# Reshaping a minibinder for a KilA-N domain protein

A phenylalanine sits on a strand of the KilA-N domain-containing protein from Trichomonas vaginalis, sharing its patch of surface with methionines, a leucine and an acidic loop. This protein is the target for a 79-residue helical minibinder.

Target sequence: MRKEMENKLEAKDKSIQKRIPRSVPKGKEKNYKYMIYTEEMENEEDKDMVMLHLVRRNNKSFYDLAKIYKSDKNWFYRENLPISMTPNEDVKQIVQDTLPQTHYDMKGCTILTFKEDLPLLKEKITEYFDNFKQAE

Starting binder: SRVMELKEEIGEALERVRERFKREGKSYEDYKEDFARIRELLEELKEAIKANPNPADAIFFKAFLDLRRRLRRLVKAAQ

This is the structural model for those sequences.
């Protein structure tokens, strides 16, 4: 059971729908940070497209991304995420559910898509993270 | 479909240029008009793909990227 998909897809569905009020204990949460940053395509002919990079880090390892976090490349950012969350797989699923397959290509933790699709993607991704609120 | 027609037309044009390279050698000036036409067709293909909601055509976005890469390689080789 190693490399268990991180249990992300199934755990997401069940955890979000049934277990949101049972989030991790307060004050002992692992505070993960999540960022989606953009990369411009190399060629001017591709300027209507963009590469999205999906990154999850704990607080210690986020230091390597500080320059990107502070730059214009920082497209989406959340912190204080619970350990149970699987944001990379969940965001990939959102893209697949939101856009026609002719609008994206995925490879690892990167997503190639059109810039014109970004507002809709951001709306759906924001909705997902906002609904994944801490139980209070 | 228009996406399929464009893909085939671009592929044929690229292959004609590549075969001519093998026979006659390489010169950007000899192919400048061919490259310009292929660029126009690639833009049409991109717009057709963006307008196409059909999941069965999903592979055409990847095909578009591959065709554009093939053009860039030919242009670079001609210079």
């Amino acid at each position: 059971m190693r490399k268990e998909m991180e249990n992300k897809l199934e755990a997401k569905d069940k955890s979000i729908q049934k277990r949101i009020p049972r989030s991790v204990p307060k004050g002992k949460e692992k505070n993960y940070k999540y960022m989606i940053y953009t990369e411009e395509m190399e060629n001017e002919e591709d300027k209507d497209m963009v590469m999205l990079h999906l990154v999850r880090r704990n607080n210690k390892s986020f230091y390597d991304l500080a320059k990107i976090y502070k730059s214009d490349k920082n497209w989406f950012y959340r912190e204080n995420l619970p350990i149970s969350m699987t944001p990379n797989e969940d965001v990939k699923q959102i893209v697949q559910d939101t856009l026609p397959q002719t609008h994206y290509d995925m490879k690892g933790c990167t997503i190639l898509t059109f810039k014109e699709d970004l507002p809709l993607l951001k709306e759906k991704i924001t909705e997902y993270f906002d609904n994944f609120k801490q139980a209070e | 479909s228009r996406v399929m027609e464009l893909k085939e037309e671009i592929g044929e044009a690229l292959e004609r240029v590549r075969e001519r390279f093998k026979r006659e050698g390489k010169s950007y000036e000899d192919y400048k008009e061919d490259f310009a036409r292929i660029r126009e067709l690639l833009e049409e293909l991109k717009e057709a793909i963006k307008a196409n909601p059909n999941p069965a055509d999903a592979i055409f976005f990847k095909a578009f990227l591959d065709l554009r890469r093939r053009l860039r390689r030919l242009v670079k080789a001609a210079q």

The structures and binding effects described here, however plausible, are computed rather than measured. Each variant is made from, and compared with, the best design so far, called the reference.

## Phe64Leu

Would Phe64Leu, in the binder's third helix, tighten or loosen the grip on the target?

Prediction: Loosen it. Leucine is hydrophobic but lacks the aromatic ring. Neither design can be placed reliably on the target, so contacts cannot explain the loss.

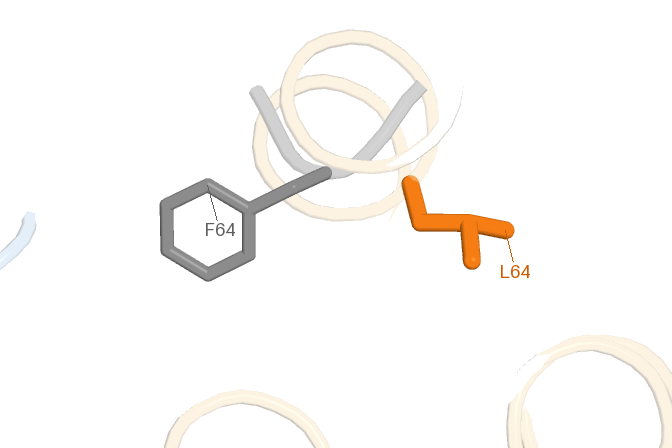
Phe64Leu with the old binder overlaid on the new pose, old side chain gray and new orange; target residues, blue in close-ups, are too distant to appear here. Only one of the repeated predictions is pictured each time, with dashes for its possible hydrogen bonds; the text counts only contacts that most of the models share.

## Asn52Ser

What does Asn52Ser, in a binder loop, do to the interaction?

Prediction: It tightens it greatly, and this variant becomes the reference. The binder now adopts a well-defined pose, although Ser52 only grazes target Thr102. The smaller side chain may help the loop settle into a suitable shape.

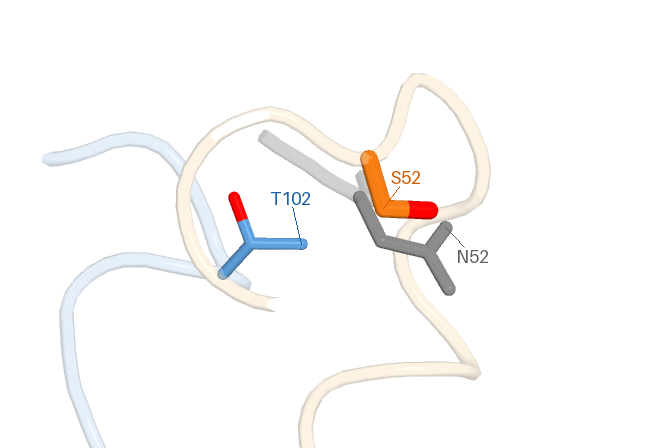
Asn52Ser beside target Thr102, with the old binder overlaid on the new pose.

## Arg68Asn

Does Arg68Asn, in the third helix, push the binder's affinity up or down?

Prediction: Down. Arginine rests against target Asn43 and forms a salt bridge with Asp46, while the short, neutral asparagine merely brushes Glu45 and Asp46. Binder Arg72 picks up both contacts, apparently without making up the loss.

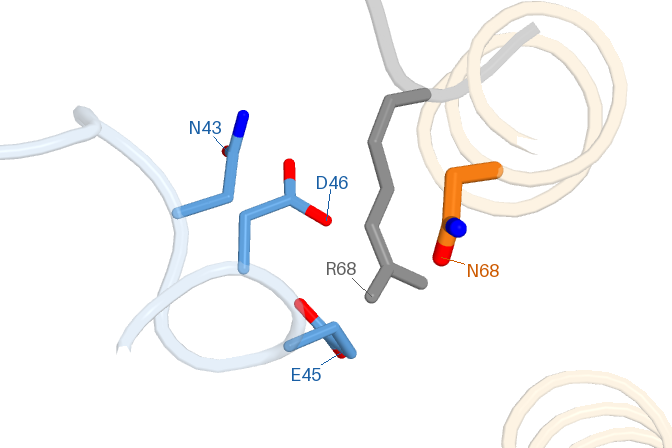
Arg68Asn with target Asn43, Glu45 and Asp46.

## Arg68His

Relative to the reference, would Arg68His raise or lower binding?

Prediction: Lower it, and by a lot. Histidine lies against target Glu45, but the salt bridge from this position to target Asp46 disappears, as do those made by binder Arg39 and Lys46. Both replacements suggest that the acidic loop prefers a long, positive side chain here.

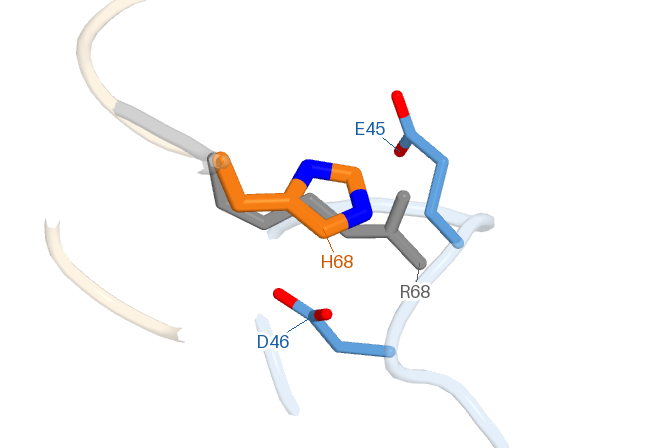
Arg68His near target Glu45 and Asp46, with the old binder overlaid on the new pose.

## Phe61Ile

Would Phe61Ile, in the third helix, strengthen or weaken the binder's hold?

Prediction: Strengthen it, so Ile61 joins Ser52 in the reference. Phenylalanine contacts target Met49, Tyr104, Asp105, Leu112 and Phe114, of which isoleucine keeps Tyr104 and Asp105. Meanwhile, binder Arg68 gains a salt bridge to target Glu45. Less bulk may let the helix sit better against the acidic loop.

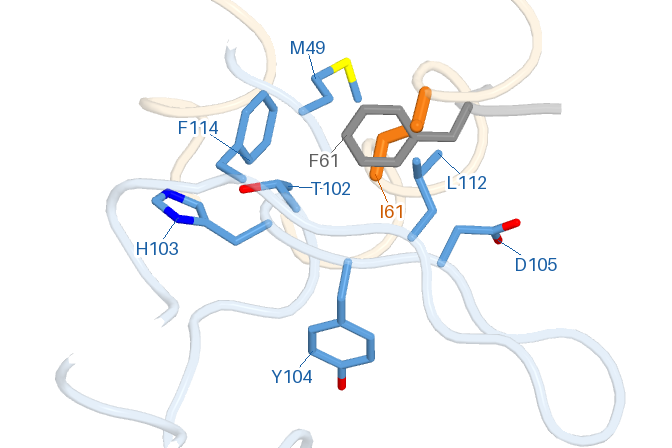
Phe61Ile among target residues including Met49, Tyr104, Asp105, Leu112 and Phe114.

## Arg39Lys

How does Arg39Lys, in the binder's second helix, affect the interaction?

Prediction: Nothing notable changes, and the reference keeps Arg39. The salt bridge to target Glu45 fades to a glancing contact, while binder Ala58 and Ile61 gain packing elsewhere. That bridge seems dispensable, at least while the position stays positive.

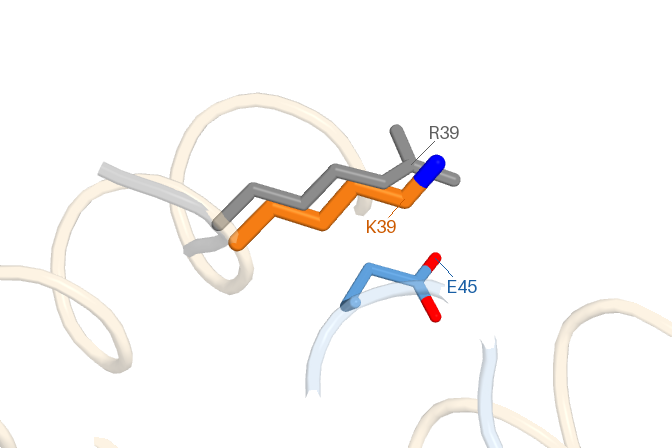
Arg39Lys beside target Glu45.

## Lys50His

Does Lys50His, in the second helix, move affinity up or down?

Prediction: Sharply down. Lys50 hydrogen-bonds through backbone to target Thr102 and His103, lies against His103 and Phe114, and pairs with Glu116. With histidine, the binder has no dependable pose, perhaps because this shorter, mostly neutral side chain cannot combine packing with charge pairing.

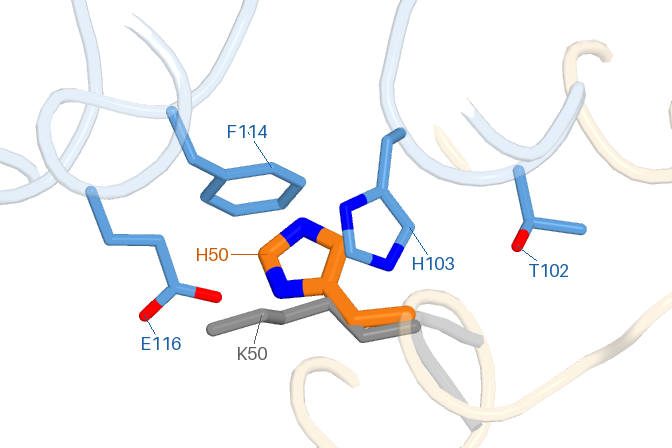
Lys50His overlaid on the earlier pose, with target Thr102, His103, Phe114 and Glu116.

## Lys50Phe

Should we expect Lys50Phe to raise or lower binding?

Prediction: Lower it substantially. The ring still packs against target His103 and Phe114, but it meets Glu116 with no charge to offer. Binder Arg39 and Arg68 also lose their bridges to target Glu45. Packing alone appears insufficient here.

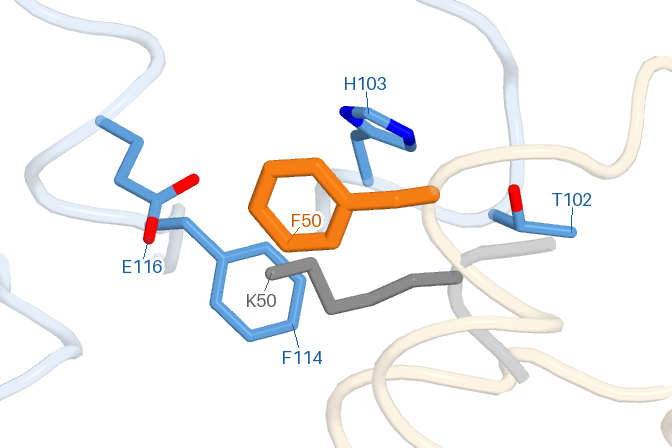
Lys50Phe with target Thr102, His103, Phe114 and Glu116.

## Leu65Tyr

Would Leu65Tyr, in the third helix, tighten or loosen the grip?

Prediction: Loosen it greatly. Leucine sits against target Met41, and the larger tyrosine also presses on Asp46. Other contacts form, but binder Arg39 and Lys62 lose salt bridges, suggesting that the ring shifts the interface unfavorably.

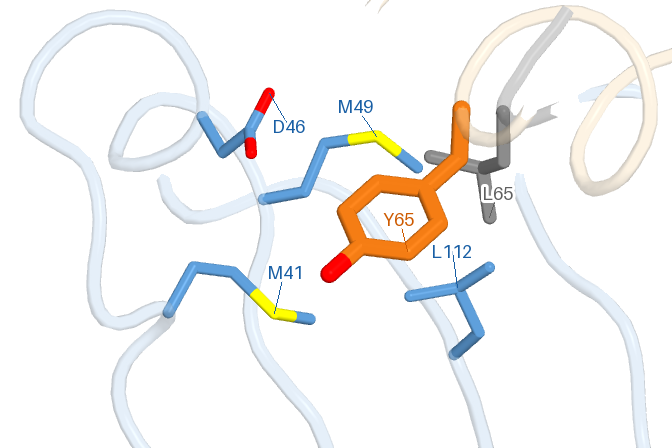
Leu65Tyr with target Met41, Asp46, Met49 and Leu112.

## Phe64Lys

What does Phe64Lys do to the interaction?

Prediction: It loosens it considerably. Phenylalanine only skims target Asp46 and Met49, whereas lysine forms a salt bridge with Asp46, so the contacts do not explain the loss. Since leucine also fares worse, the ring may help support the binder's own structure.

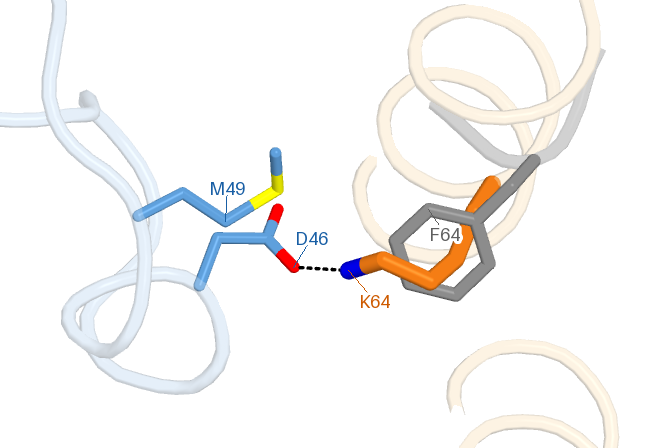
Phe64Lys with target Asp46 and Met49.

## Ser52Gln

Does the loop replacement Ser52Gln push affinity up or down?

Prediction: Far down. A light touch on target Thr102 gives way to one on Pro100, and binder Lys50 loses its backbone hydrogen bond to target Thr102. Serine outperforms both asparagine and glutamine, so this loop position probably needs a small residue.

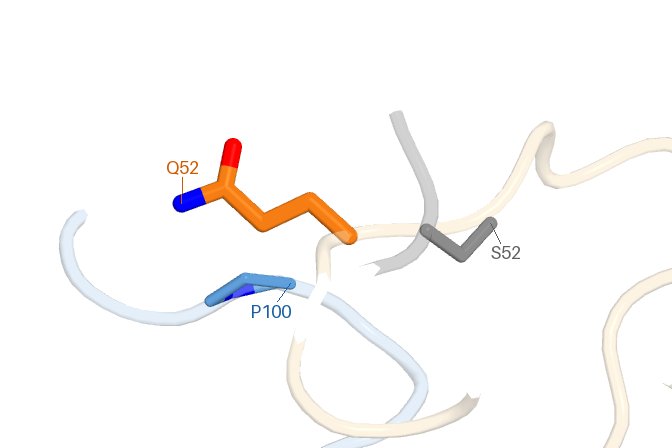
Ser52Gln near target Pro100, with the old binder overlaid on the new pose.

## Ile49Gln

Compared with the reference, would Ile49Gln, in the second helix, raise or lower binding?

Prediction: Lower it steeply. Ile49 makes a backbone hydrogen bond to target Thr102, and the glutamine variant finds no convincing pose. Glutamine has the same backbone atoms, so the hydrophobic side chain may be what holds them in place.

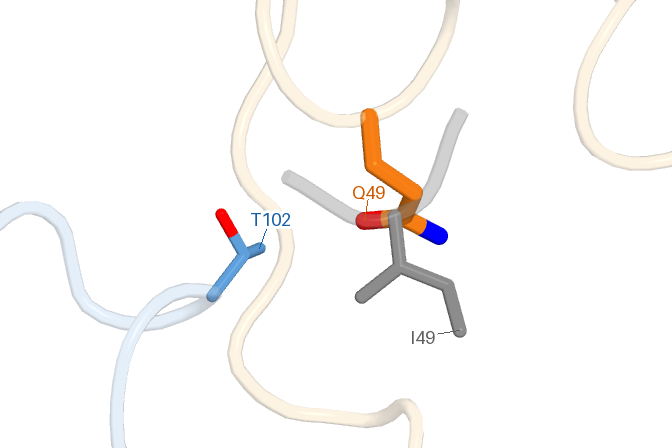
Ile49Gln overlaid on the earlier pose, beside target Thr102.

## Ala58Leu

Would Ala58Leu, in a binder loop, firm up or slacken the grip?

Prediction: Slacken it markedly. Alanine lightly touches target Gln101 and Thr102, while leucine finds no lasting partner. Binder Lys50 loses its hydrogen bond to target Thr102, and binder Lys62 its bridge to target Asp105. The extra bulk may displace the loop.

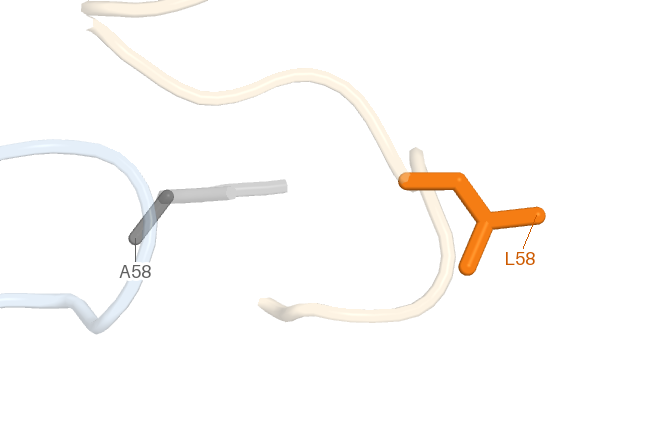
Ala58Leu with the old binder overlaid on the new pose and no target residue near enough to draw.

## Ile49Leu

What effect does Ile49Leu have on the interaction?

Prediction: It weakens it greatly. Leucine keeps the backbone hydrogen bond to target Thr102 and adds packing there. However, binder Lys50 loses its own bond to that threonine, and binder Arg39 and Arg68 lose their bridges to target Glu45. Isoleucine's shape seems to matter as well as its hydrophobicity.

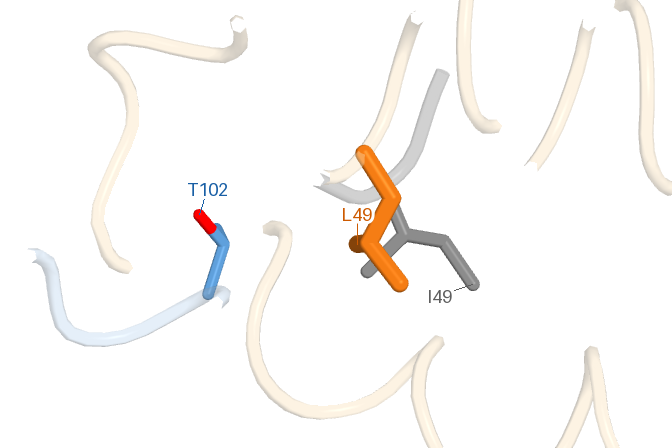
Ile49Leu beside target Thr102.

## Lys46Leu

Does Lys46Leu, in the second helix, send affinity up or down?

Prediction: Down, by a wide margin. Lysine lies against target Phe114 and forms a salt bridge with Asp48. Leucine leaves the binder without a reliable pose, plausibly because it supplies hydrocarbon but neither the reach nor the charge.

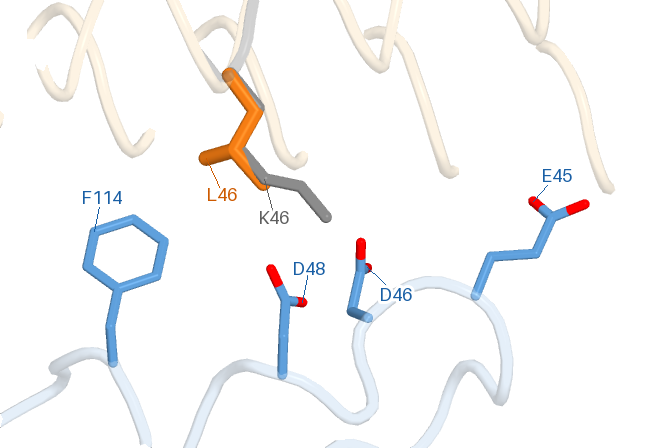
Lys46Leu overlaid on the earlier pose, with target Glu45, Asp46, Asp48 and Phe114.

## Ile59Gly

Would Ile59Gly, in a binder loop, be expected to raise or lower binding?

Prediction: Raise it, and Gly59 enters the reference. Neither residue makes steady contact with the target, so the effect is presumably indirect, perhaps through glycine's backbone freedom. Some contacts lapse, but binder Lys50 gains a bridge to target Asp48, and binder Ile49 and Ala58 settle against target Thr102 and Gln101, respectively.

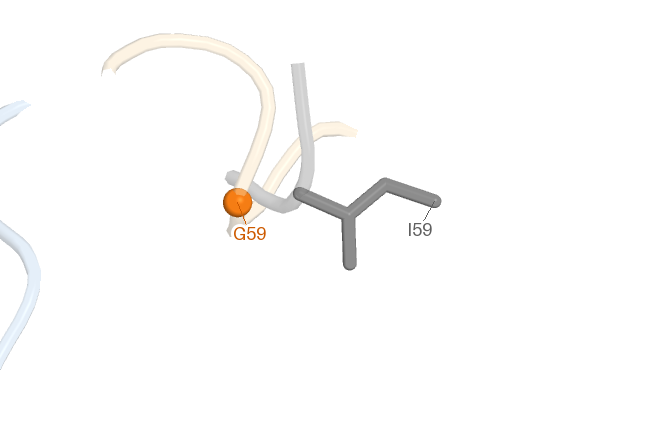
Ile59Gly, with no target residue near enough to draw.

## Lys50Glu

Would Lys50Glu tighten or loosen the hold on the target?

Prediction: Loosen it severely. Lys50 now pairs with both target Asp48 and Glu116, and with glutamate no clear pose emerges. Repulsion probably adds to the loss of positive charge that all three replacements here share.

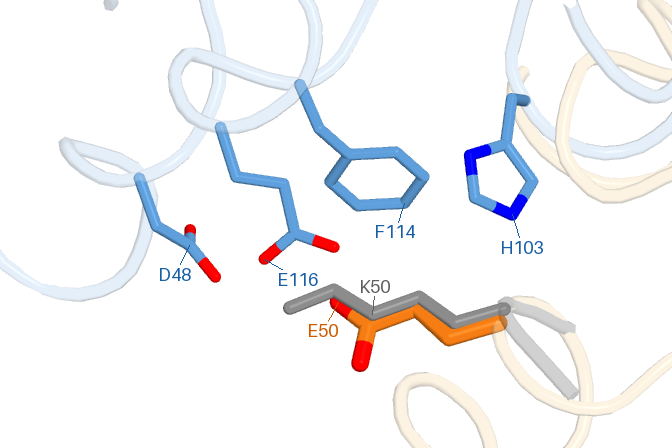
Lys50Glu overlaid on the earlier pose, with target Asp48, His103, Phe114 and Glu116.

## Ala58Leu beside Gly59

With glycine now next door, what does Ala58Leu do to the interaction?

Prediction: It again loosens it greatly. Leucine rests on target Gln101 just as alanine does, but binder Lys50 loses its bridge to target Asp48, and binder Leu65 its packing against target Leu112. Bulk here seems unwelcome with either neighbor.

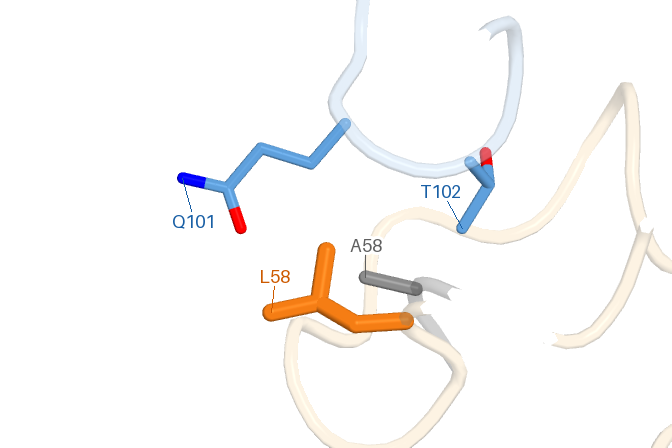
Ala58Leu with target Gln101 and Thr102.

## Asn52Ser + Ile59Gly + Phe61Ile

The best design carries these three replacements and is predicted to bind far better than the start, with a confidently modelled interface.

Final binder: SRVMELKEEIGEALERVRERFKREGKSYEDYKEDFARIRELLEELKEAIKASPNPADAGFIKAFLDLRRRLRRLVKAAQ

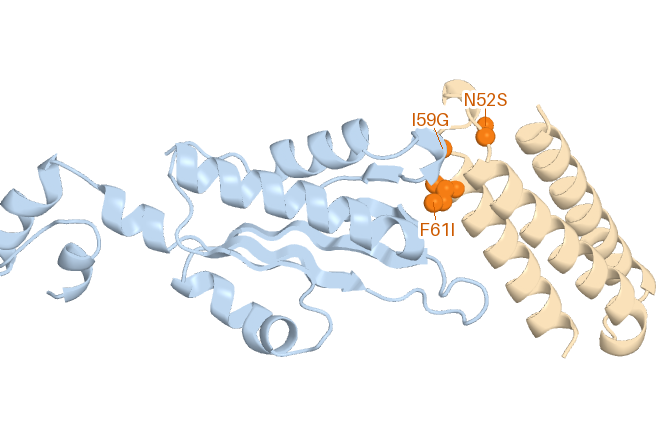
The final complex, target pale blue and binder pale orange, with side chains that differ from the start as orange spheres.

## What this target wants

The predictions favor long, positive side chains facing the target's acidic residues. Binder Lys46 and Lys50 both pack against target Phe114 and pair with Asp48, and the second lysine also reaches Glu116. Binder Arg68 and Arg72 engage target Glu45 and Asp46, though no variant tests the latter arginine. Binder position 39 accepts arginine or lysine.

They also favor medium-sized hydrophobic residues at binder positions 61 and 65. In the final model, these together cover target Met41, Met49, Leu112 and Phe114, with binder Phe64 alongside. Isoleucine is preferred at binder position 49, next to target Thr102, and small residues at loop positions 52, 58 and 59.

The predictions argue against removing the positive charge at binder positions 46, 50 or 68, giving up the ring at 64, or adding bulk at 52, 58 or 65, even when a replacement brings new contacts.